# Designing a nanobody for a helical site on a Shewanella DUF1904 protein

How does a binder hold on to a surface that is partly greasy and partly charged? That is the problem posed by this DUF1904 domain-containing protein from Shewanella. The site is mostly helical, with alanines, isoleucines and a cysteine lying among amides and charged side chains. Covering the nonpolar groups can pay, but polar groups that lose their water need new partners.

The target sequence, which may be one domain of the protein: MPHLTIRGVSPYIAENISDSLFEQLSNICGNTRNSYTLELLASKQFTGTTPFLKFVLVEIFWFPREKPIQDAVECAIRDALTTADDSIKDIAVMFHVLDRERYYRNGKHF

The starting nanobody (VHH): QVQLQESGGGLVQPGGSLRLSCAASGRIFIILSMSWFRQAPGKEREFVAVAHKLEGRTFYADSVQGRFTVSRDDAKNTVYLQMNSLKPEDTAVYYCAILAKLPSGRLEFYWGQGTQVTVSA

The predicted pose of the binder on its target:
Amino acid sequence: MPHLTIRGVSPYIAENISDSLFEQLSNICGNTRNSYTLELLASKQFTGTTPFLKFVLVEIFWFPREKPIQDAVECAIRDALTTADDSIKDIAVMFHVLDRERYYRNGKHF
Amino acid sequence: QVQLQESGGGLVQPGGSLRLSCAASGRIFIILSMSWFRQAPGKEREFVAVAHKLEGRTFYADSVQGRFTVSRDDAKNTVYLQMNSLKPEDTAVYYCAILAKLPSGRLEFYWGQGTQVTVSA
């Protein structure tokens, strides 16, 4: 059931990568691309760097996989972002574990 | 139009080795990832290995870790899968897949047609 959020990219970049990421990630994870969602979130960014360094934050809400799969997913996301926009230099990817008993989609658990 | 062609499949005894190849052709600006998947009869297709352009990183399913090695030759747009210590449970149709950036700037995912690997019982 992966739900993704992205902050720090343009709508063009999010649109450009979304379809291919759904296909690639579902193949890596062994689930259906139809269960994937991606939300682009507006944000105002501040960094401790001087000058400001633009960053991208990606969050993934999912039922967890083994570490090699998680690492492959992280790499795929970072590769897609940097290839779509070579000015992106700072990318954080966070995995949030869903509890099957506390996650509902259309009124049903998994 | 991008096309993928797998080769190197065949019949091998348990404990044996095979090397699969997959060459991509067509108008491609850059290949982000080159992957191998497999599908045994009556089972769903499963991830085997991936070689990313980013930092040359590779990842493997637990079932093949330590026995299989994925590598890529970007000059030839070709990915390889070296399969050692083969077991009967490795019997499947093996598919390559790529995520590619096209000259248009679009990222597109492509599948090969598959090559049969049979590890004799």

Numbering runs sequentially along each chain, without an antibody scheme. Every structure and binding effect here is a computer prediction, and none was measured. Each step makes one mutation in the running best, initially the starting nanobody, and is compared with it. A mutation carries forward only where stated.

## Around the CDR2 and CDR3 contacts

Problem: What does F to L at position 59, in the binder's CDR2, do?

Solution: The mutant is expected to be a much weaker binder. F59 rests against the target's D71, A72 and C75, and with leucine the model cannot place the nanobody reliably. A smaller, branched side chain probably covers this patch less well than a flat ring.

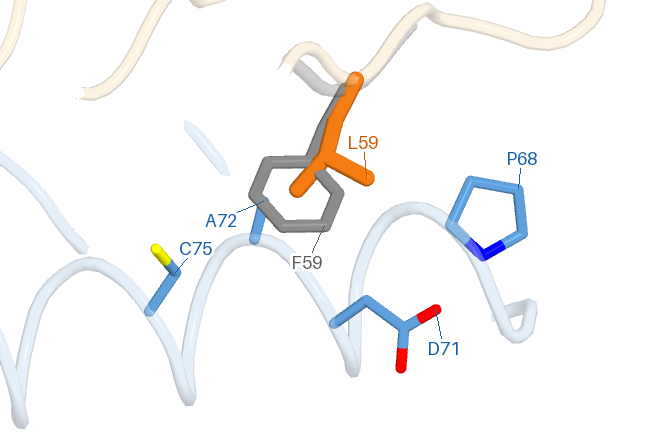
F to L at position 59 near the target's D71, A72 and C75; close-ups show the old side chain gray, the new one orange and target residues blue. The close-ups each come from a single predicted structure, whose polar contacts are dashed; a bond that most other predictions lack is treated as absent in the text.

Problem: How does L to Y at position 99, in CDR3, fare?

Solution: No real change in binding is expected. Leucine touches only the target's Q24, while tyrosine also reaches A80 and S20, hydrogen bonding to the serine. The binder's L107 backbone bonds to S20 too, and its F109 meets the target's N27. Why these additions bring no gain is unclear.

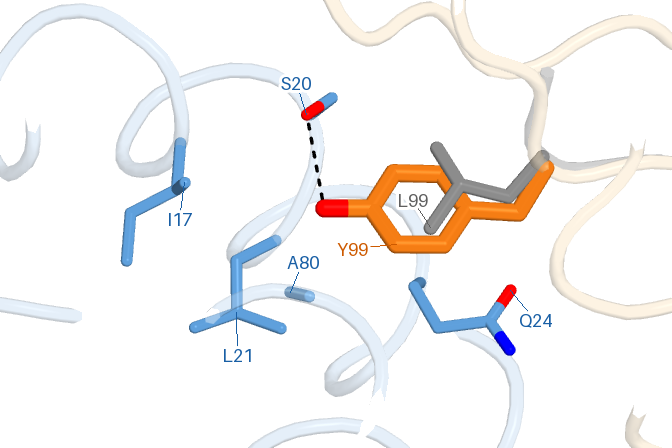
L to Y at position 99, with the target's S20, Q24 and A80.

Problem: What about F to T at position 109, also in CDR3?

Solution: This is expected to hurt. The ring lies across the target's E23 and Q24, whereas threonine reaches only E23. Even polar residues have carbon stems to lean on, and the shorter side chain likely forfeits some of that surface.

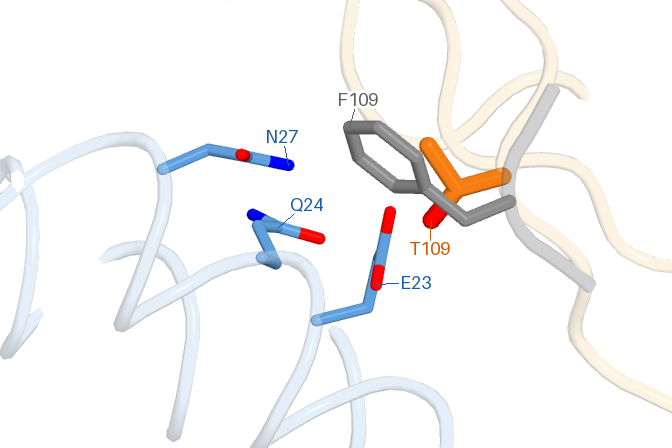
F to T at position 109, with the target's E23 and Q24.

## Along the helix carrying C75 to T83

Problem: Does I to M at position 30, in CDR1, matter?

Solution: Binding is expected to stay about level. Both side chains merely graze the target's T83, so the swap probably has little to act on.

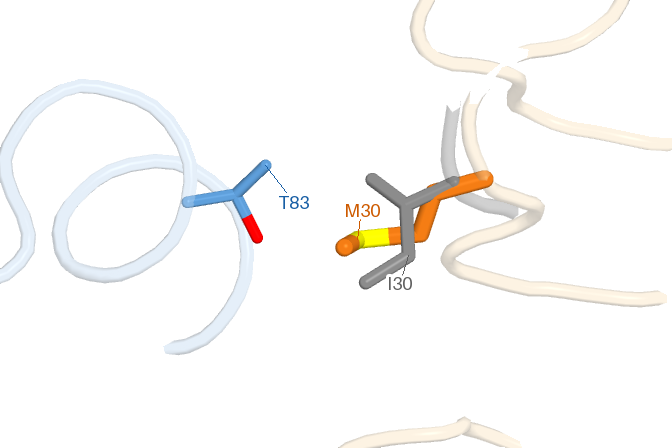
I to M at position 30, with the target's T83.

Problem: What follows from L to H at position 54, in CDR2?

Solution: The mutation is expected to hurt badly. Leucine nestles against the target's C75, R78 and D79, and histidine yields no trustworthy pose. A rigid, polar ring may be a poor match for the cysteine and the carbon stems of its charged neighbors.

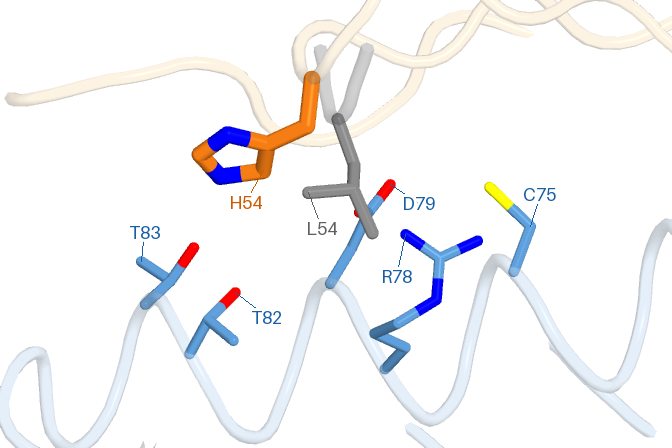
L to H at position 54, with the target's C75, R78 and D79.

Problem: And L to N at position 54?

Solution: This design is expected to be a weaker binder. Asparagine is close to leucine in shape, yet keeps no lasting contact with the target. Together with histidine, it suggests that this spot prefers a nonpolar side chain.

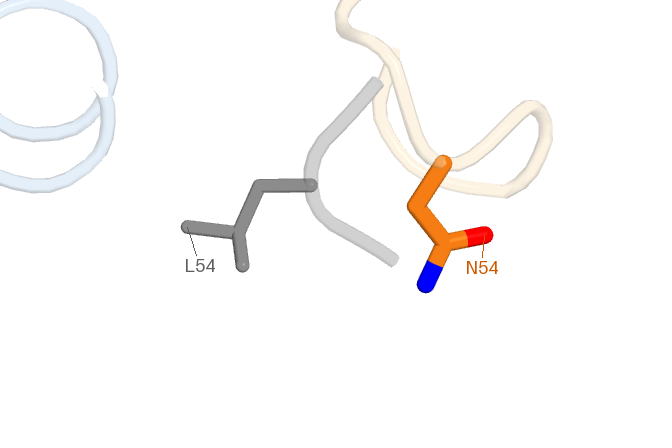
L to N at position 54, with the old binder overlaid on the new pose and no target residue near enough to draw.

Problem: Next door, what is the effect of E to W at position 55?

Solution: Tryptophan is expected to hurt. Glutamate forms a salt bridge with the target's R78, and the mutant's placement is uncertain. The lost charge may matter because the binder's R57 also sits near R78, although added bulk could contribute.

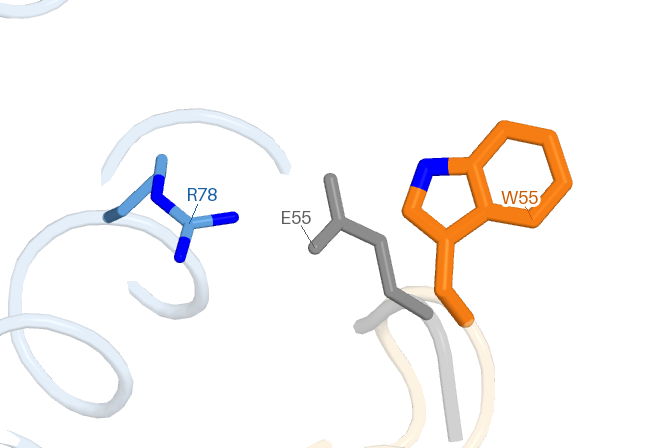
E to W at position 55, with the target's R78.

Problem: How does CDR1 respond to L to F at position 32?

Solution: A far weaker binder is expected. Leucine fits against the target's D79 and T83, but phenylalanine gives no dependable model of the complex. The ring may simply be too large for the space.

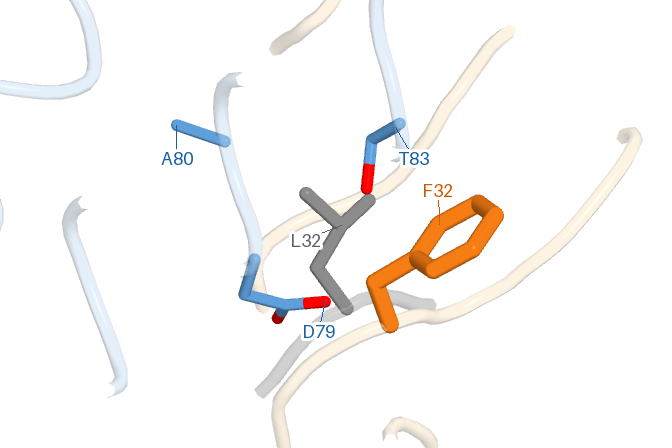
L to F at position 32, with the target's D79 and T83.

## Where CDR3 spans the helices

Problem: What happens with L to G at position 107?

Solution: This is expected to hurt severely. Leucine bridges the target's I17 and A80, and with glycine no convincing pose emerges. Removing the side chain likely uncovers a nonpolar patch and loosens the loop.

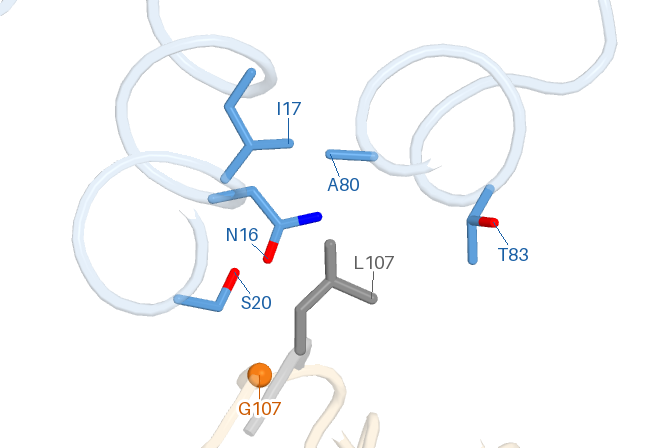
L to G at position 107, with the target's I17 and A80.

Problem: What does L to R at position 99 bring?

Solution: The mutant is expected to be a much stronger binder, and it becomes the running best. Where leucine meets only the target's Q24, arginine lies along S20, L21 and Q24, and hydrogen bonds to S20, Q24 and the backbone of I17. The binder's L107 leaves I17 but gains backbone bonds to the target's N16 and S20, while its F109 picks up S20. Tyrosine also reached S20, so arginine's advantage plausibly lies in a long, flexible stem and a tip that serves several polar partners.

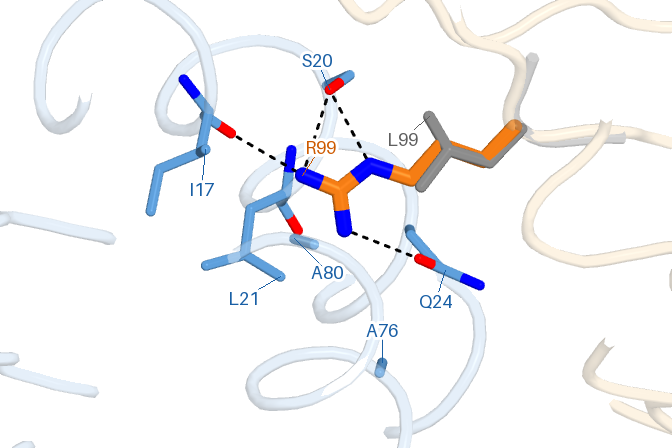
L to R at position 99, with the target's I17, S20, L21 and Q24.

## The loops beside N16 and D79

Problem: With R99 in place, what does F to S at position 29, in CDR1, do?

Solution: It is expected to make little difference. Neither residue stays in touch with the target, although the binder's neighboring I30 now settles against the target's T83.

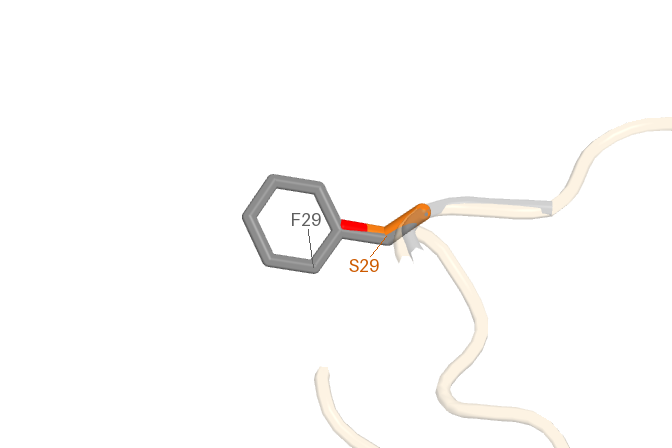
F to S at position 29, with no target residue near enough to draw.

Problem: How about G to S at position 105, in CDR3?

Solution: Serine is expected to make a weaker binder. The backbone hydrogen bond to the target's N16 survives, and the binder's L107 even regains the target's I17. These contacts do not explain the decline.

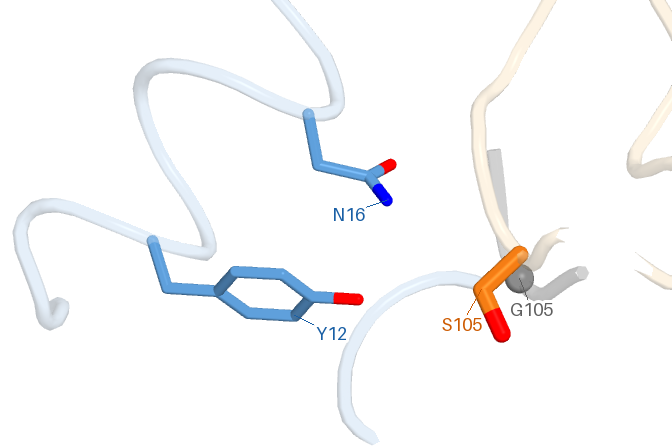
G to S at position 105, with the target's Y12 and N16.

Problem: What comes of H to I at position 52, in CDR2?

Solution: The mutation is expected to help, and it joins R99 in the running best. Histidine touches the target's C75 and A76 and, by this stage, hydrogen bonds to D79. Isoleucine presses against all three, and the binder's L54 backbone now bonds to D79, though R99 loses its packing on the target's Q24. A nonpolar side chain probably suits the cysteine and alanine better, while the aspartate still has a partner.

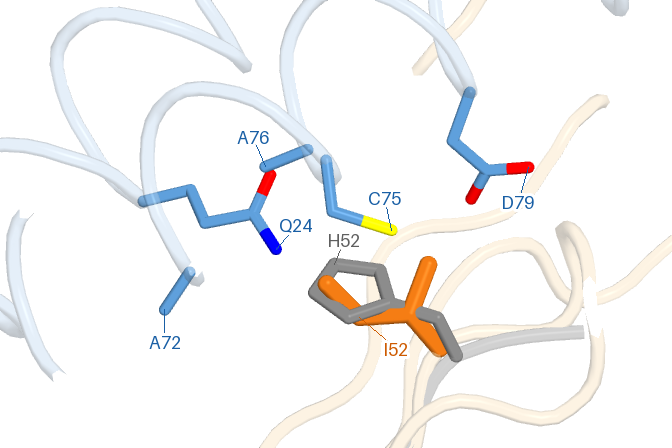
H to I at position 52, with the target's C75, A76 and D79.

Problem: What does L to T at position 32 change?

Solution: Binding is expected to hold roughly steady. Leucine now touches the target's D79, A80 and T83; threonine keeps T83 and hydrogen bonds to D79. The binder's R99 trades its bonds to the target's I17 and S20 for a bond to the A76 backbone and contact with A80, and the binder's L107 loses its bond to S20. Gains and losses may cancel, and a smaller residue seems easier to accommodate here than phenylalanine.

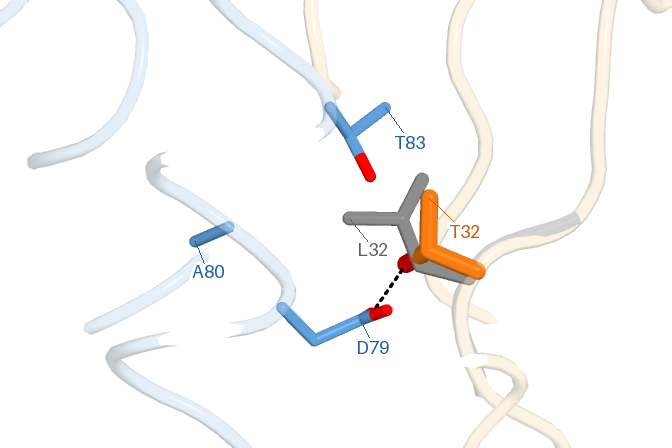
L to T at position 32, with the target's D79, A80 and T83.

## Around the rim of the site

Problem: How does R to Y at position 106, in CDR3, play out?

Solution: It is expected neither to help nor to hurt. Tyrosine keeps arginine's contact with the target's N16 but drops the hydrogen bond to it and the salt bridge to E15. Perhaps water competes well for these polar groups, leaving the bonds worth little.

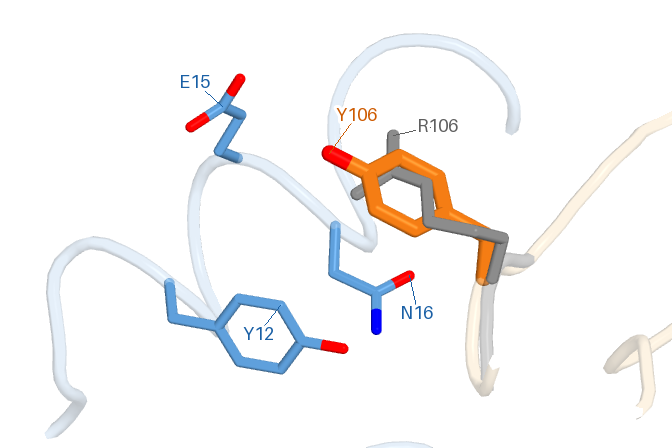
R to Y at position 106, with the target's E15 and N16.

Problem: What about F to Y at position 59?

Solution: An equally good binder is expected. Tyrosine covers the same target residues, D71, A72 and C75. Set beside the leucine result, this suggests that the aromatic ring is what counts.

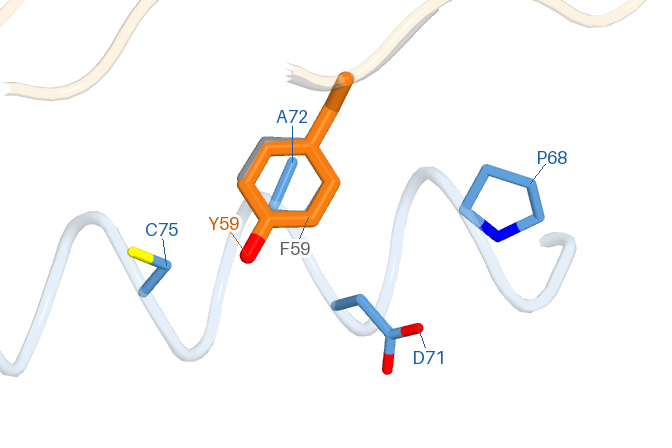
F to Y at position 59, with the target's D71, A72 and C75.

Problem: What is the effect of K to L at position 101, in CDR3?

Solution: Little change in binding is expected. Leucine still leans on the target's T83 but cannot make lysine's hydrogen bond to its backbone, and the binder's L107 slips off the target's A80. Neither lost contact appears essential here.

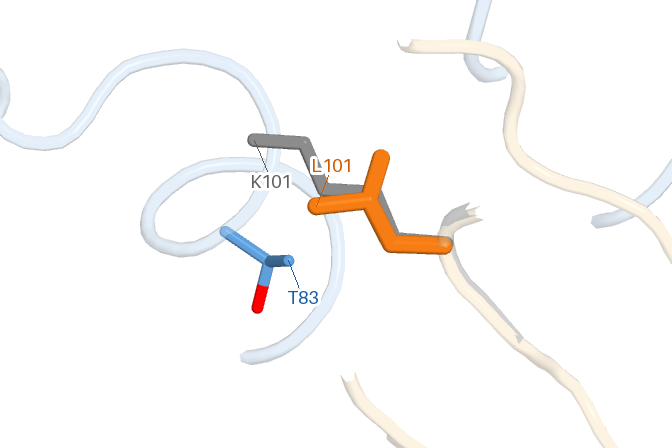
K to L at position 101, with the target's T83.

Problem: How does G to R at position 105 fare?

Solution: The expected effect is about neutral. The backbone bond to the target's N16 persists, while the binder's R106 loses its hold on the target's E15 and N16. Since arginine is tolerated, side-chain size alone cannot account for the serine result.

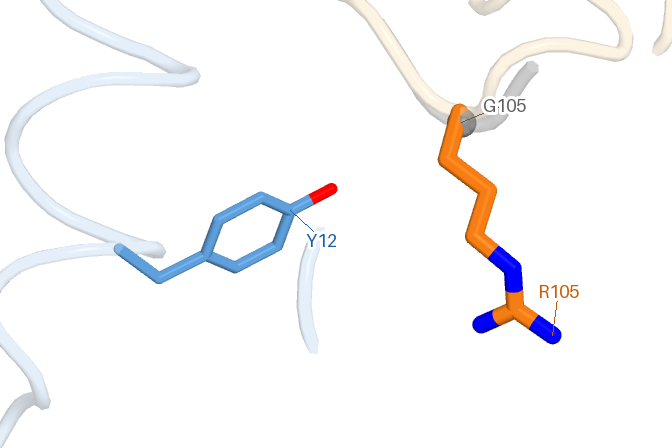
G to R at position 105, with the target's Y12.

## What this target wants

The best design overall combines L to R at position 99 with H to I at position 52. It is expected to be a much stronger binder than the start, and its interface is modelled with confidence.

Its sequence: QVQLQESGGGLVQPGGSLRLSCAASGRIFIILSMSWFRQAPGKEREFVAVAIKLEGRTFYADSVQGRFTVSRDDAKNTVYLQMNSLKPEDTAVYYCAIRAKLPSGRLEFYWGQGTQVTVSA

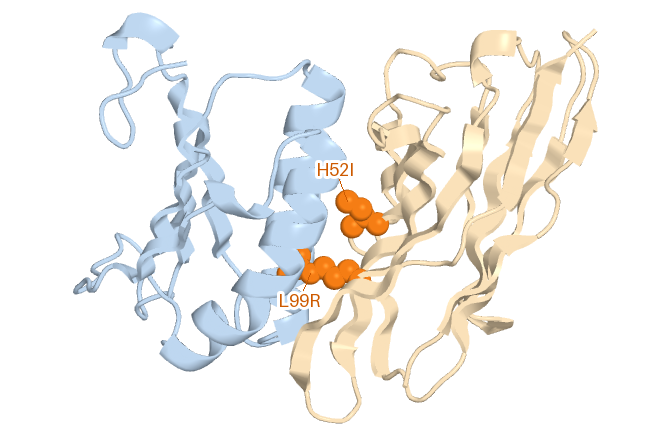
The final complex, with the target pale blue, the binder pale orange and the mutated side chains as orange spheres.

The predictions favor nonpolar cover for the target's helix around C75: isoleucine at binder position 52, leucine at 54 and an aromatic ring at 59, with glutamate at 55 to meet the target's R78. In CDR3 they favor arginine at 99, bonding to the target's S20, Q24 and I17 backbone, supported by leucine at 107 and phenylalanine at 109. Binder positions 29, 30, 101 and 106 tolerate the substitutions tried.

The same predictions argue against shrinking binder residues 59, 107 or 109, making 54 polar, placing a bulky ring at 32 or 55, or putting serine at 105. They favor matching each side chain to its patch of target over simply adding contacts.